Designing a nanobody against a metallo-beta-lactamase domain protein

The target is a metallo-beta-lactamase domain-containing protein, and the binder is a nanobody of 113 residues.

Target: MKVKHYFTGPYEVNAYIVYDETKSAYIVDPGGYKPELNSFIVENELNLEYIVLTHGHGDHIGGVEQLKDLYPQVKVVAHRNEKEMLESPYQNTSIEIYGRPITITADIWVEDGQELKCGDMTMHFIYTPGHTKGGMCILCGNILFSGDTLFQMSIGRTDFYGGDFDELINSIKTKLFVLPDDTIVCPGHMGETTILAEKRYNPFVRI

Starting nanobody: QVQLQESGGGLVQAGGSLRLSCAASGNTRILYVMGWYRQAPGKEREFVAAITRNGHTAYADSVKGRFTISRDNAKNTVYLQMNSLKPEDTAVYYCASGDSGYWGQGTQVTVSS

Predicted structure:
Amino acid sequence: MKVKHYFTGPYEVNAYIVYDETKSAYIVDPGGYKPELNSFIVENELNLEYIVLTHGHGDHIGGVEQLKDLYPQVKVVAHRNEKEMLESPYQNTSIEIYGRPITITADIWVEDGQELKCGDMTMHFIYTPGHTKGGMCILCGNILFSGDTLFQMSIGRTDFYGGDFDELINSIKTKLFVLPDDTIVCPGHMGETTILAEKRYNPFVRI
Amino acid sequence: QVQLQESGGGLVQAGGSLRLSCAASGNTRILYVMGWYRQAPGKEREFVAAITRNGHTAYADSVKGRFTISRDNAKNTVYLQMNSLKPEDTAVYYCASGDSGYWGQGTQVTVSS
């Protein structure tokens, strides 16, 4: 399994292309379209099967429409509890970010603990509400795509619609800090970390 | 881009008090978590206190009950009230948006016995 990273969209969301030796691939949180991202898919002969959304904020979804135009077979994946936000331009803040409404309907609505295969890779979906009502993380191999649930030395903000600080802390403690210590965390913004590092040093989530 | 500017450091006797301030300027909308870290000579930088924009706080065990973090969102300023200071509190104190990667230049706090 290999991961390719791009900063995408106006808020530089970390988009992750995840692929294996079968050439099957999925993308996590395409915050916007980048020609370099598409060139990577084409040059490596990747079969883009899924667009996987950790949550529905507009800065994480800004590239979905264009990628669907380029790859009409691609399936959009989101947690079932994120449907309201994805389908509400006010709640997802797309009007504020882009000056126009964006709505996304997933092709596959997943639940906590559900799995989805992509080539020889298995995505494990972990429901982690608190940043949004339907936020989730994706565990694949030893890598956790945490979206805006857990950051290096921080947590997702909870002052937007559907945000709940106590719920987010509980999600991190009970769902993420139970993962293996050497699990690599690839967040929606900024740099990577590990479960061990955050268990030891995160100021808001103390064991 | 964000800039962080600390103030309020200095020399104080043990048992005394200081109040540190951190003024933020630039694109401050991205500053959800603000906090204070400190580094004594020959030691690693350590967490002191943090506060979210909506008022949730966290403290290192070594400062609980003595230090209070607060925030004025209208002024984009974070404060650290340090009471009952000990010689072990001597360090350079840094304001940080730890989740956004911005750091101030630091302000020296020296607590004499």
């Amino acid at each position: 399994m290999k991961v390719k990273h791009y900063f995408t969209g106006p808020y530089e969301v970390n988009a992750y292309i995840v692929y294996d030796e079968t050439k099957s691939a999925y993308i996590v949180d395409p915050g916007g379209y980048k020609p370099e991202l598409n060139s990577f898919i084409v040059e490596n002969e990747l079969n883009l099967e899924y667009i996987v959304l950790t949550h529905g904020h507009g800065d994480h979804i800004g590239g979905v429409e264009q990628l669907k135009d380029l790859y009409p077979q691609v399936k959009v994946v989101a947690h079932r509890n994120e449907k309201e936000m994805l389908e509400s331009p006010y709640q997802n803040t797309s009007i504020e970010i882009y000056g126009r409404p964006i709505t996304i309907t997933a092709d596959i609505w997943v639940e906590d603990g559900q799995e989805l295969k992509c080539g020889d890779m298995t995505m494990h979906f972990i429901y982690t509400p608190g940043h949004t009502k339907g936020g989730m993380c994706i565990l694949c191999g030893n890598i956790l795509f945490s979206g805006d649930t857990l950051f290096q030395m921080s947590i997702g903000r909870t002052d937007f619609y559907g945000g709940d600080f106590d719920e987010l802390i509980n999600s991190i403690k009970t769902k993420l800090f139970v993962l293996p210590d050497d699990t690599i965390v690839c967040p929606g913004h900024m740099g990577e970390t590990t479960i061990l590092a955050e268990k030891r040093y995160n100021p808001f989530v103390r064991i | 881009q964000v800039q962080l500017q600390e103030s309020g450091g200095g020399l104080v006797q043990a048992g005394g008090s200081l109040r540190l301030s951190c003024a933020a300027s630039g694109n401050t909308r991205i500053l959800y978590v603000m906090g204070w870290y400190r580094q004594a000579p020959g030691k690693e930088r350590e967490f002191v206190a943090a506060i979210t924009r909506n008022g949730h706080t966290a403290y290192a065990d070594s400062v609980k009950g003595r230090f209070t973090i607060s925030r004025d969102n209208a002024k984009n300023t974070v404060y650290l009230q340090m009471n009952s200071l000990k010689p072990e509190d001597t360090a350079v104190y840094y304001c940080a948006s730890g989740d956004s990667g911005y750091w101030g230049q630091g302000t020296q706090v020296t607590v004499s016995s």

The site consists mostly of loops, with a hydrophobic patch around M153, P203 and F204, a polar stretch from R157 to D159, and F165 on a helix. Numbering is sequential along each chain rather than following an antibody scheme. Every substitution is in the nanobody, and every residue numbered above 150 is the target's.

All complexes here are computer models, so the outcomes are predicted rather than measured. Each mutant is built on and compared with the working design, the best so far.

1. What do A58I, G98L and D99N do together? A58 in CDR2 rests against P203 and F204, while in CDR3, G98 grazes Q152 and D99 grazes S154 and M190. Result: the combination is predicted to be very harmful. The mutant cannot be placed reliably on the target, so no contacts explain the loss. The starting nanobody remains the working design.

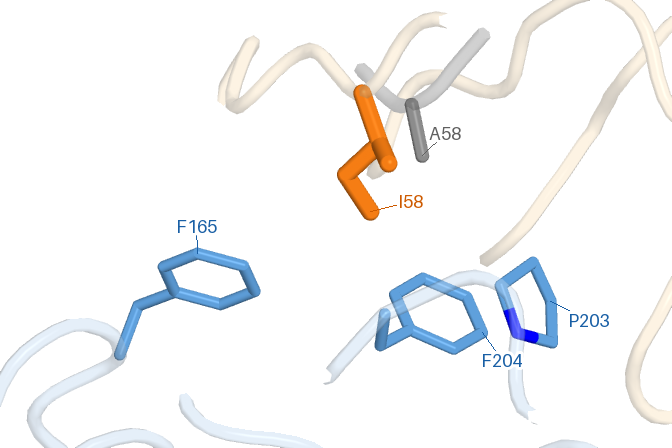
A58I near target F165, P203 and F204, with the old side chain in gray, the new one in orange and target residues in blue. Dashes in these pictures mark polar contacts in a single prediction; some don't hold up in repeat predictions, and the text doesn't count them.

2. How do R29F, N54D and D99N fare? R29 in CDR1 hydrogen bonds to R157 through its backbone, N54 in CDR2 lies against D159, and D99 grazes S154 and M190. Result: this set is predicted to be helpful and joins the working design. F29 keeps the backbone bond and adds packing on target Y11, D54 stays against D159, and N99's backbone bonds to S154. Nanobody Y32 also gains G156, and framework F47 gains R206. Removing a positive charge near R157 may contribute, but the three share the credit.

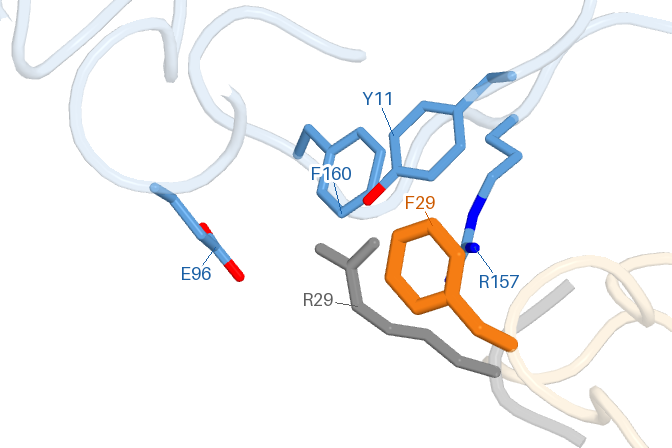
R29F with target Y11, E96, R157 and F160.

3. What about I30A with A58I? I30 in CDR1 has no lasting contact with the target, and A58 now rests on F204. Result: the prediction is that the pair is very harmful. I58 still meets F204, F29 trades target Y11 for F151, H189 and M190, and the Y32 contact with G156 and N99 bond to S154 disappear. Both mutants carrying A58I have fared badly, suggesting little room for a branched side chain there.

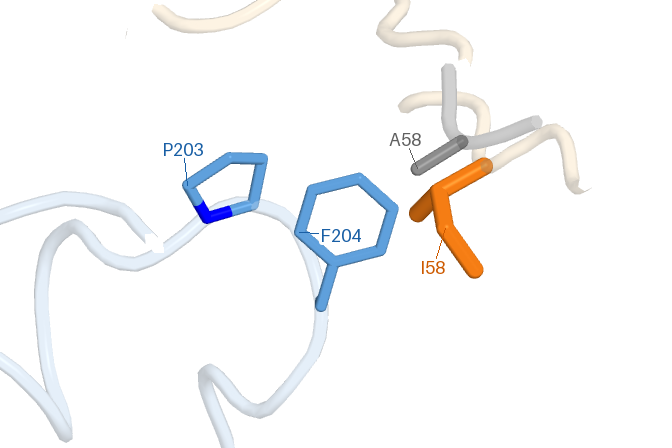
A58I beside target P203 and F204.

4. What happens when I30A is paired with G98L? I30 makes no lasting contact, and G98 only brushes Q152, M153 and S154. Result: this pair is predicted to be very helpful, and both substitutions are carried forward. L98 packs against P203, plausibly filling hydrophobic space that glycine leaves empty. N99 now bonds to S154 through its side chain instead of its backbone, and Y32 leaves G156. A30 stays clear of the target, but F29 again leaves target Y11 for F151 and H189, hinting that a smaller neighbor lets CDR1 settle differently. Neither substitution is tested alone.

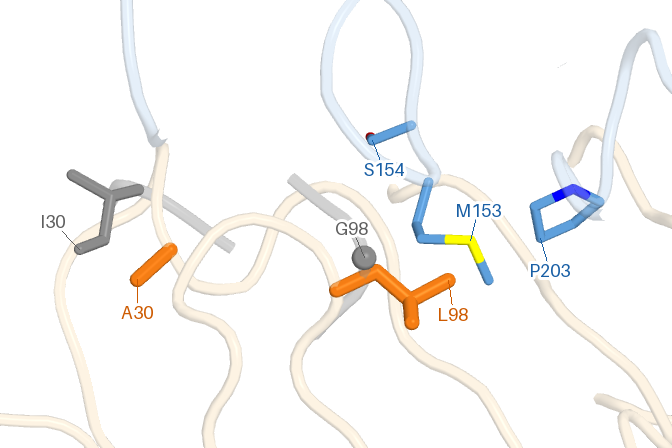
G98L and I30A, shown with target M153, S154 and P203.

5. How does the nanobody respond to Y32S, V33L and I51M? In CDR1, Y32 lies against R157 and D159 and hydrogen bonds to the T158 backbone, while V33 packs on F204. I51 in CDR2 just reaches F204. Result: together they are predicted to be very harmful, and no dependable binding position emerges. Serine probably cannot replace the reach and flat surface of tyrosine, though the other changes may matter too.

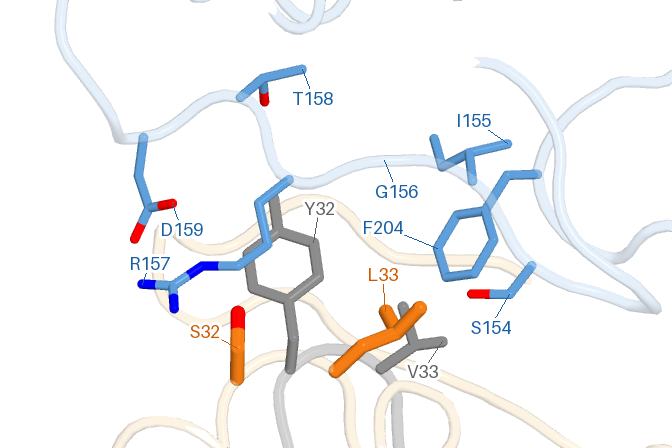
Y32S and V33L with target S154 through D159 and F204.

6. What do A50L and R53Q bring to CDR2? A50 sits against P203 and F204, and R53 skims D159. Result: the pair is predicted to be strongly harmful. L50 keeps both partners, Q53 skims R157, and F47 loses R206. Leucine may crowd a spot that alanine already fills, or the lost positive charge near D159 may count.

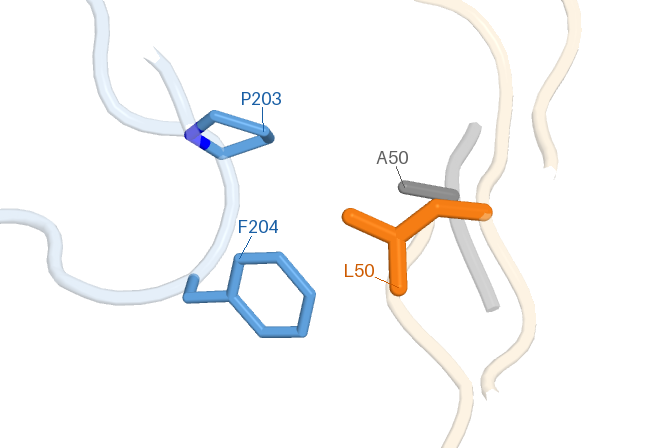
A50L against target P203 and F204.

7. What is the effect of A30I, L98M and S100T? L98 packs on P203, while neither A30 nor S100 in CDR3 has a lasting contact. Result: the change is predicted to be very harmful. M98 meets M153 instead of P203, I30 brushes R157 and T100 brushes M190. F29 exchanges F151 and H189 for F160 and a backbone bond to R157, F47 loses R206, and N99 adds a bond to the I155 backbone. The new bonds apparently do not repay the lost packing.

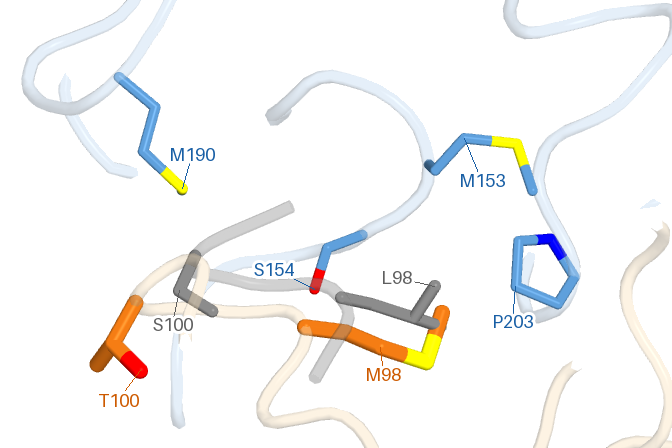
L98M and S100T among target M153, S154, M190 and P203.

8. How do Y32D and L98I compare with the residues they replace? Y32 spans R157 to D159, and L98 rests on P203. Result: these substitutions are predicted to be highly harmful. D32 hardly reaches R157, and I98 shifts to M153. D54 gains a bond to T158, but F29 loses F151 and H189, and nanobody Y59 loses a backbone bond to R206. A charge complementary to R157 seems a poor trade for the ring.

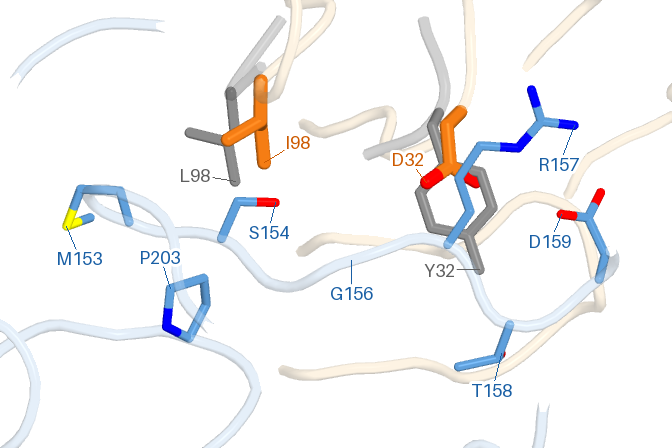
Y32D and L98I with target M153, R157, T158, D159 and P203.

9. What follows from D54T and L98F? D54 lies against D159, putting two negative charges close together, and L98 contacts P203. Result: this mutant's changes are predicted to be very harmful. T54 and F98 keep the same partners, but F47 and Y59 both lose R206. Any relief from charge repulsion is outweighed, perhaps because the bulkier ring at 98 shifts the nanobody.

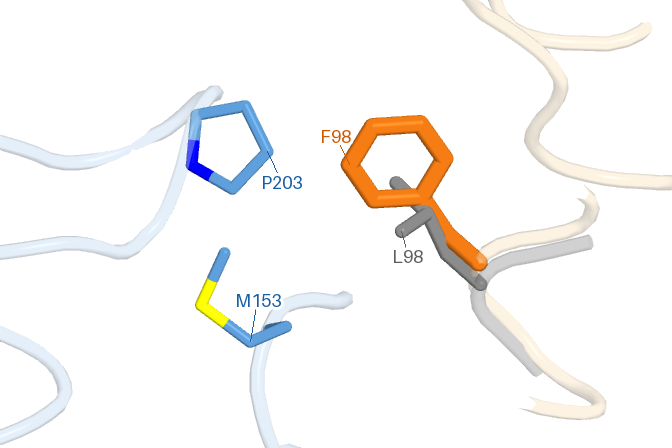
L98F near target M153 and P203.

10. What do F29H and A58K do? F29 packs against F151 and H189, and A58 against F204. Result: the duo is predicted to be strongly harmful. H29 only grazes R157. K58 reaches P203 as well as F204, but A50 loses P203, and F47 and Y59 lose R206. Histidine is probably too polar to replace phenylalanine here, and lysine, like isoleucine, may be too large for 58.

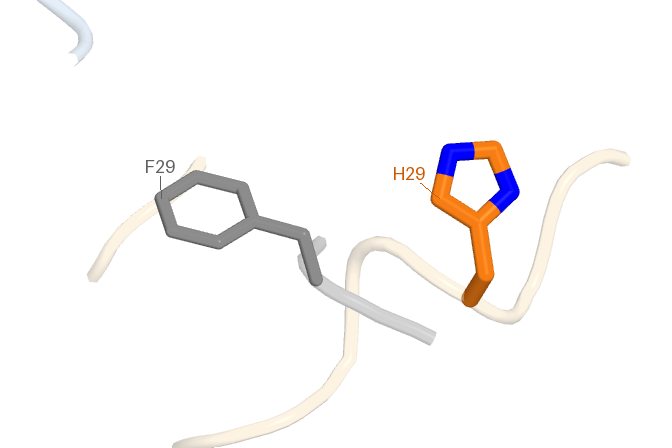
F29H, with the old binder laid onto the new pose and no target residue near enough to draw.

11. What about A30I, S100T and G101P? None of the original residues, in CDR1 or CDR3, holds a lasting contact. Result: the trio is nevertheless predicted to be very harmful. I30 and P101 stay off the target, T100 brushes M190, and D54 gains a bond to T158. As in mutant 7, F29 swaps F151 and H189 for F160, and F47 loses R206. The effect is probably indirect, through loop shape, which proline may also restrict.

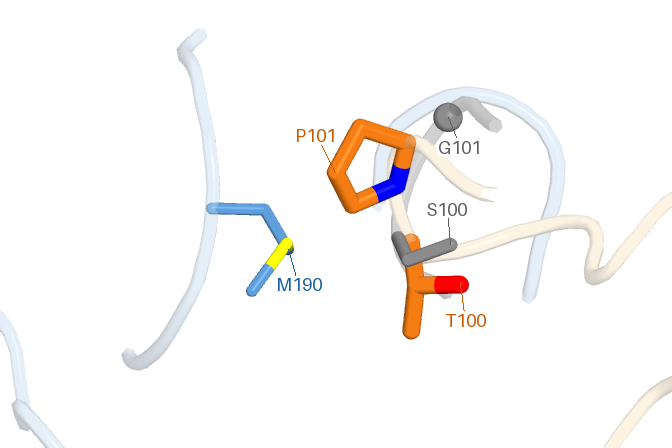
S100T and G101P with target M190.

12. How do Y32W and V33P play out? Y32 covers R157 and D159 and bonds to T158, and V33 rests on F204. Result: they are predicted to be highly harmful. W32 packs on F151, R157 and M190 without the T158 bond, P33 meets S154 and F204, and D54 bonds to the T158 backbone. F29 loses F151, F47 loses R206, and N99 loses its bond to S154. The larger ring may compete with F29 for space.

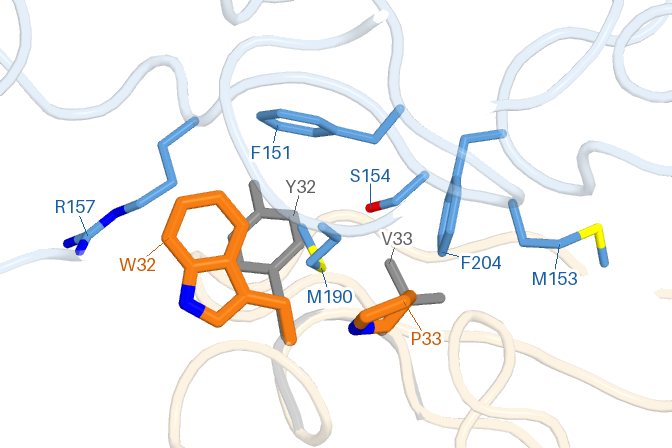
Y32W and V33P with target F151, M153, S154, R157, M190 and F204, the old binder laid onto the new pose.

13. What comes of Y32F and N99S? Y32 bonds to the T158 backbone and lies on R157 and D159, while N99 bonds to S154 and packs on M190. Result: the pairing is predicted to be very harmful. F32 retains only R157, and S99 merely skims its partners. Both hydrogen bonds vanish, suggesting that the tyrosine hydroxyl, the asparagine's reach, or both matter.

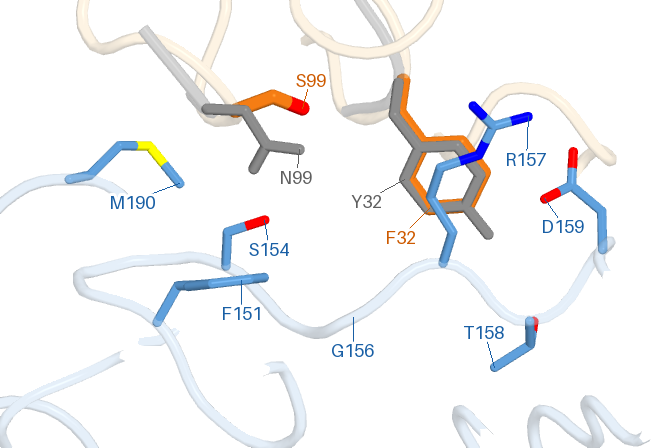
Y32F and N99S with target S154, R157, T158, D159 and M190.

14. What is the outcome of F29R, H56N and N99D? F29 contacts F151 and H189, H56 in CDR2 contacts F165, and N99 engages S154 and M190. Result: the set is predicted to be strongly harmful. R29 only brushes the like-charged R157, and D99 keeps M190 without the S154 bond. N56 still meets F165, while A50 loses P203. Restoring the starting residues at 29 and 99 likely explains much of the drop, though H56N cannot be cleared.

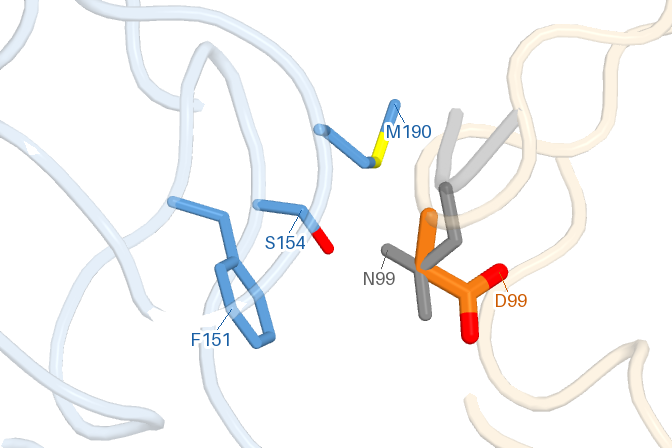
N99D near target F151, S154 and M190.

15. How do Y32R, V33L and I51T fare? Y32 lies along R157 to D159, V33 packs on F204, and I51 grazes F204. Result: the three are predicted to be very harmful, leaving no trustworthy model of the complex. Arginine could be repelled by R157, but mutant 5 also carries V33L and ends the same way, so the cause stays open.

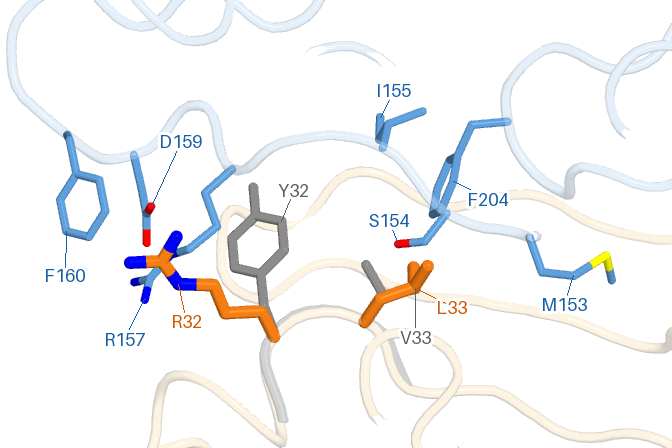
Y32R and V33L with target M153, S154, R157, D159 and F204, the mutant laid onto the earlier design's pose.

The best design overall is mutant 4, carrying R29F, I30A, N54D, G98L and D99N. It is predicted to be far better than the start, and its interface is modelled with confidence.

Final nanobody: QVQLQESGGGLVQAGGSLRLSCAASGNTFALYVMGWYRQAPGKEREFVAAITRDGHTAYADSVKGRFTISRDNAKNTVYLQMNSLKPEDTAVYYCASLNSGYWGQGTQVTVSS

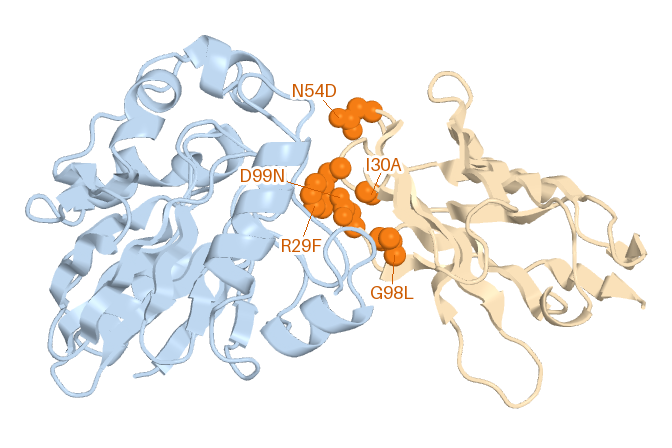
The final complex, with the target in pale blue, the nanobody in pale orange and side chains that differ from the start as orange spheres.

So what does this target want from a binder? Substitutions were always made in groups, so preferences at single positions are inferences. The predictions favor close hydrophobic packing around P203 and F204, with leucine at 98, valine at 33, threonine at 52 and small alanines at 50 and 58. Around that patch, framework Y37 meets M153, H56 meets F165, and F47 and Y59 engage R206.

Along the other loops, they favor phenylalanine at 29 against F151 and H189, with a small neighbor at 30. Position 32 suits tyrosine, which offers both a ring for R157 and a hydroxyl for T158, and position 99 suits asparagine, which reaches S154 and M190. Aspartate at 54 appears tolerated despite lying beside D159.

The predictions argue against extra bulk at 30, 50 and 58, polar or charged residues at 29, and replacing Y32 or L98 even with close relatives. Residues that never touch the target also deserve care, since they may position the ones that do.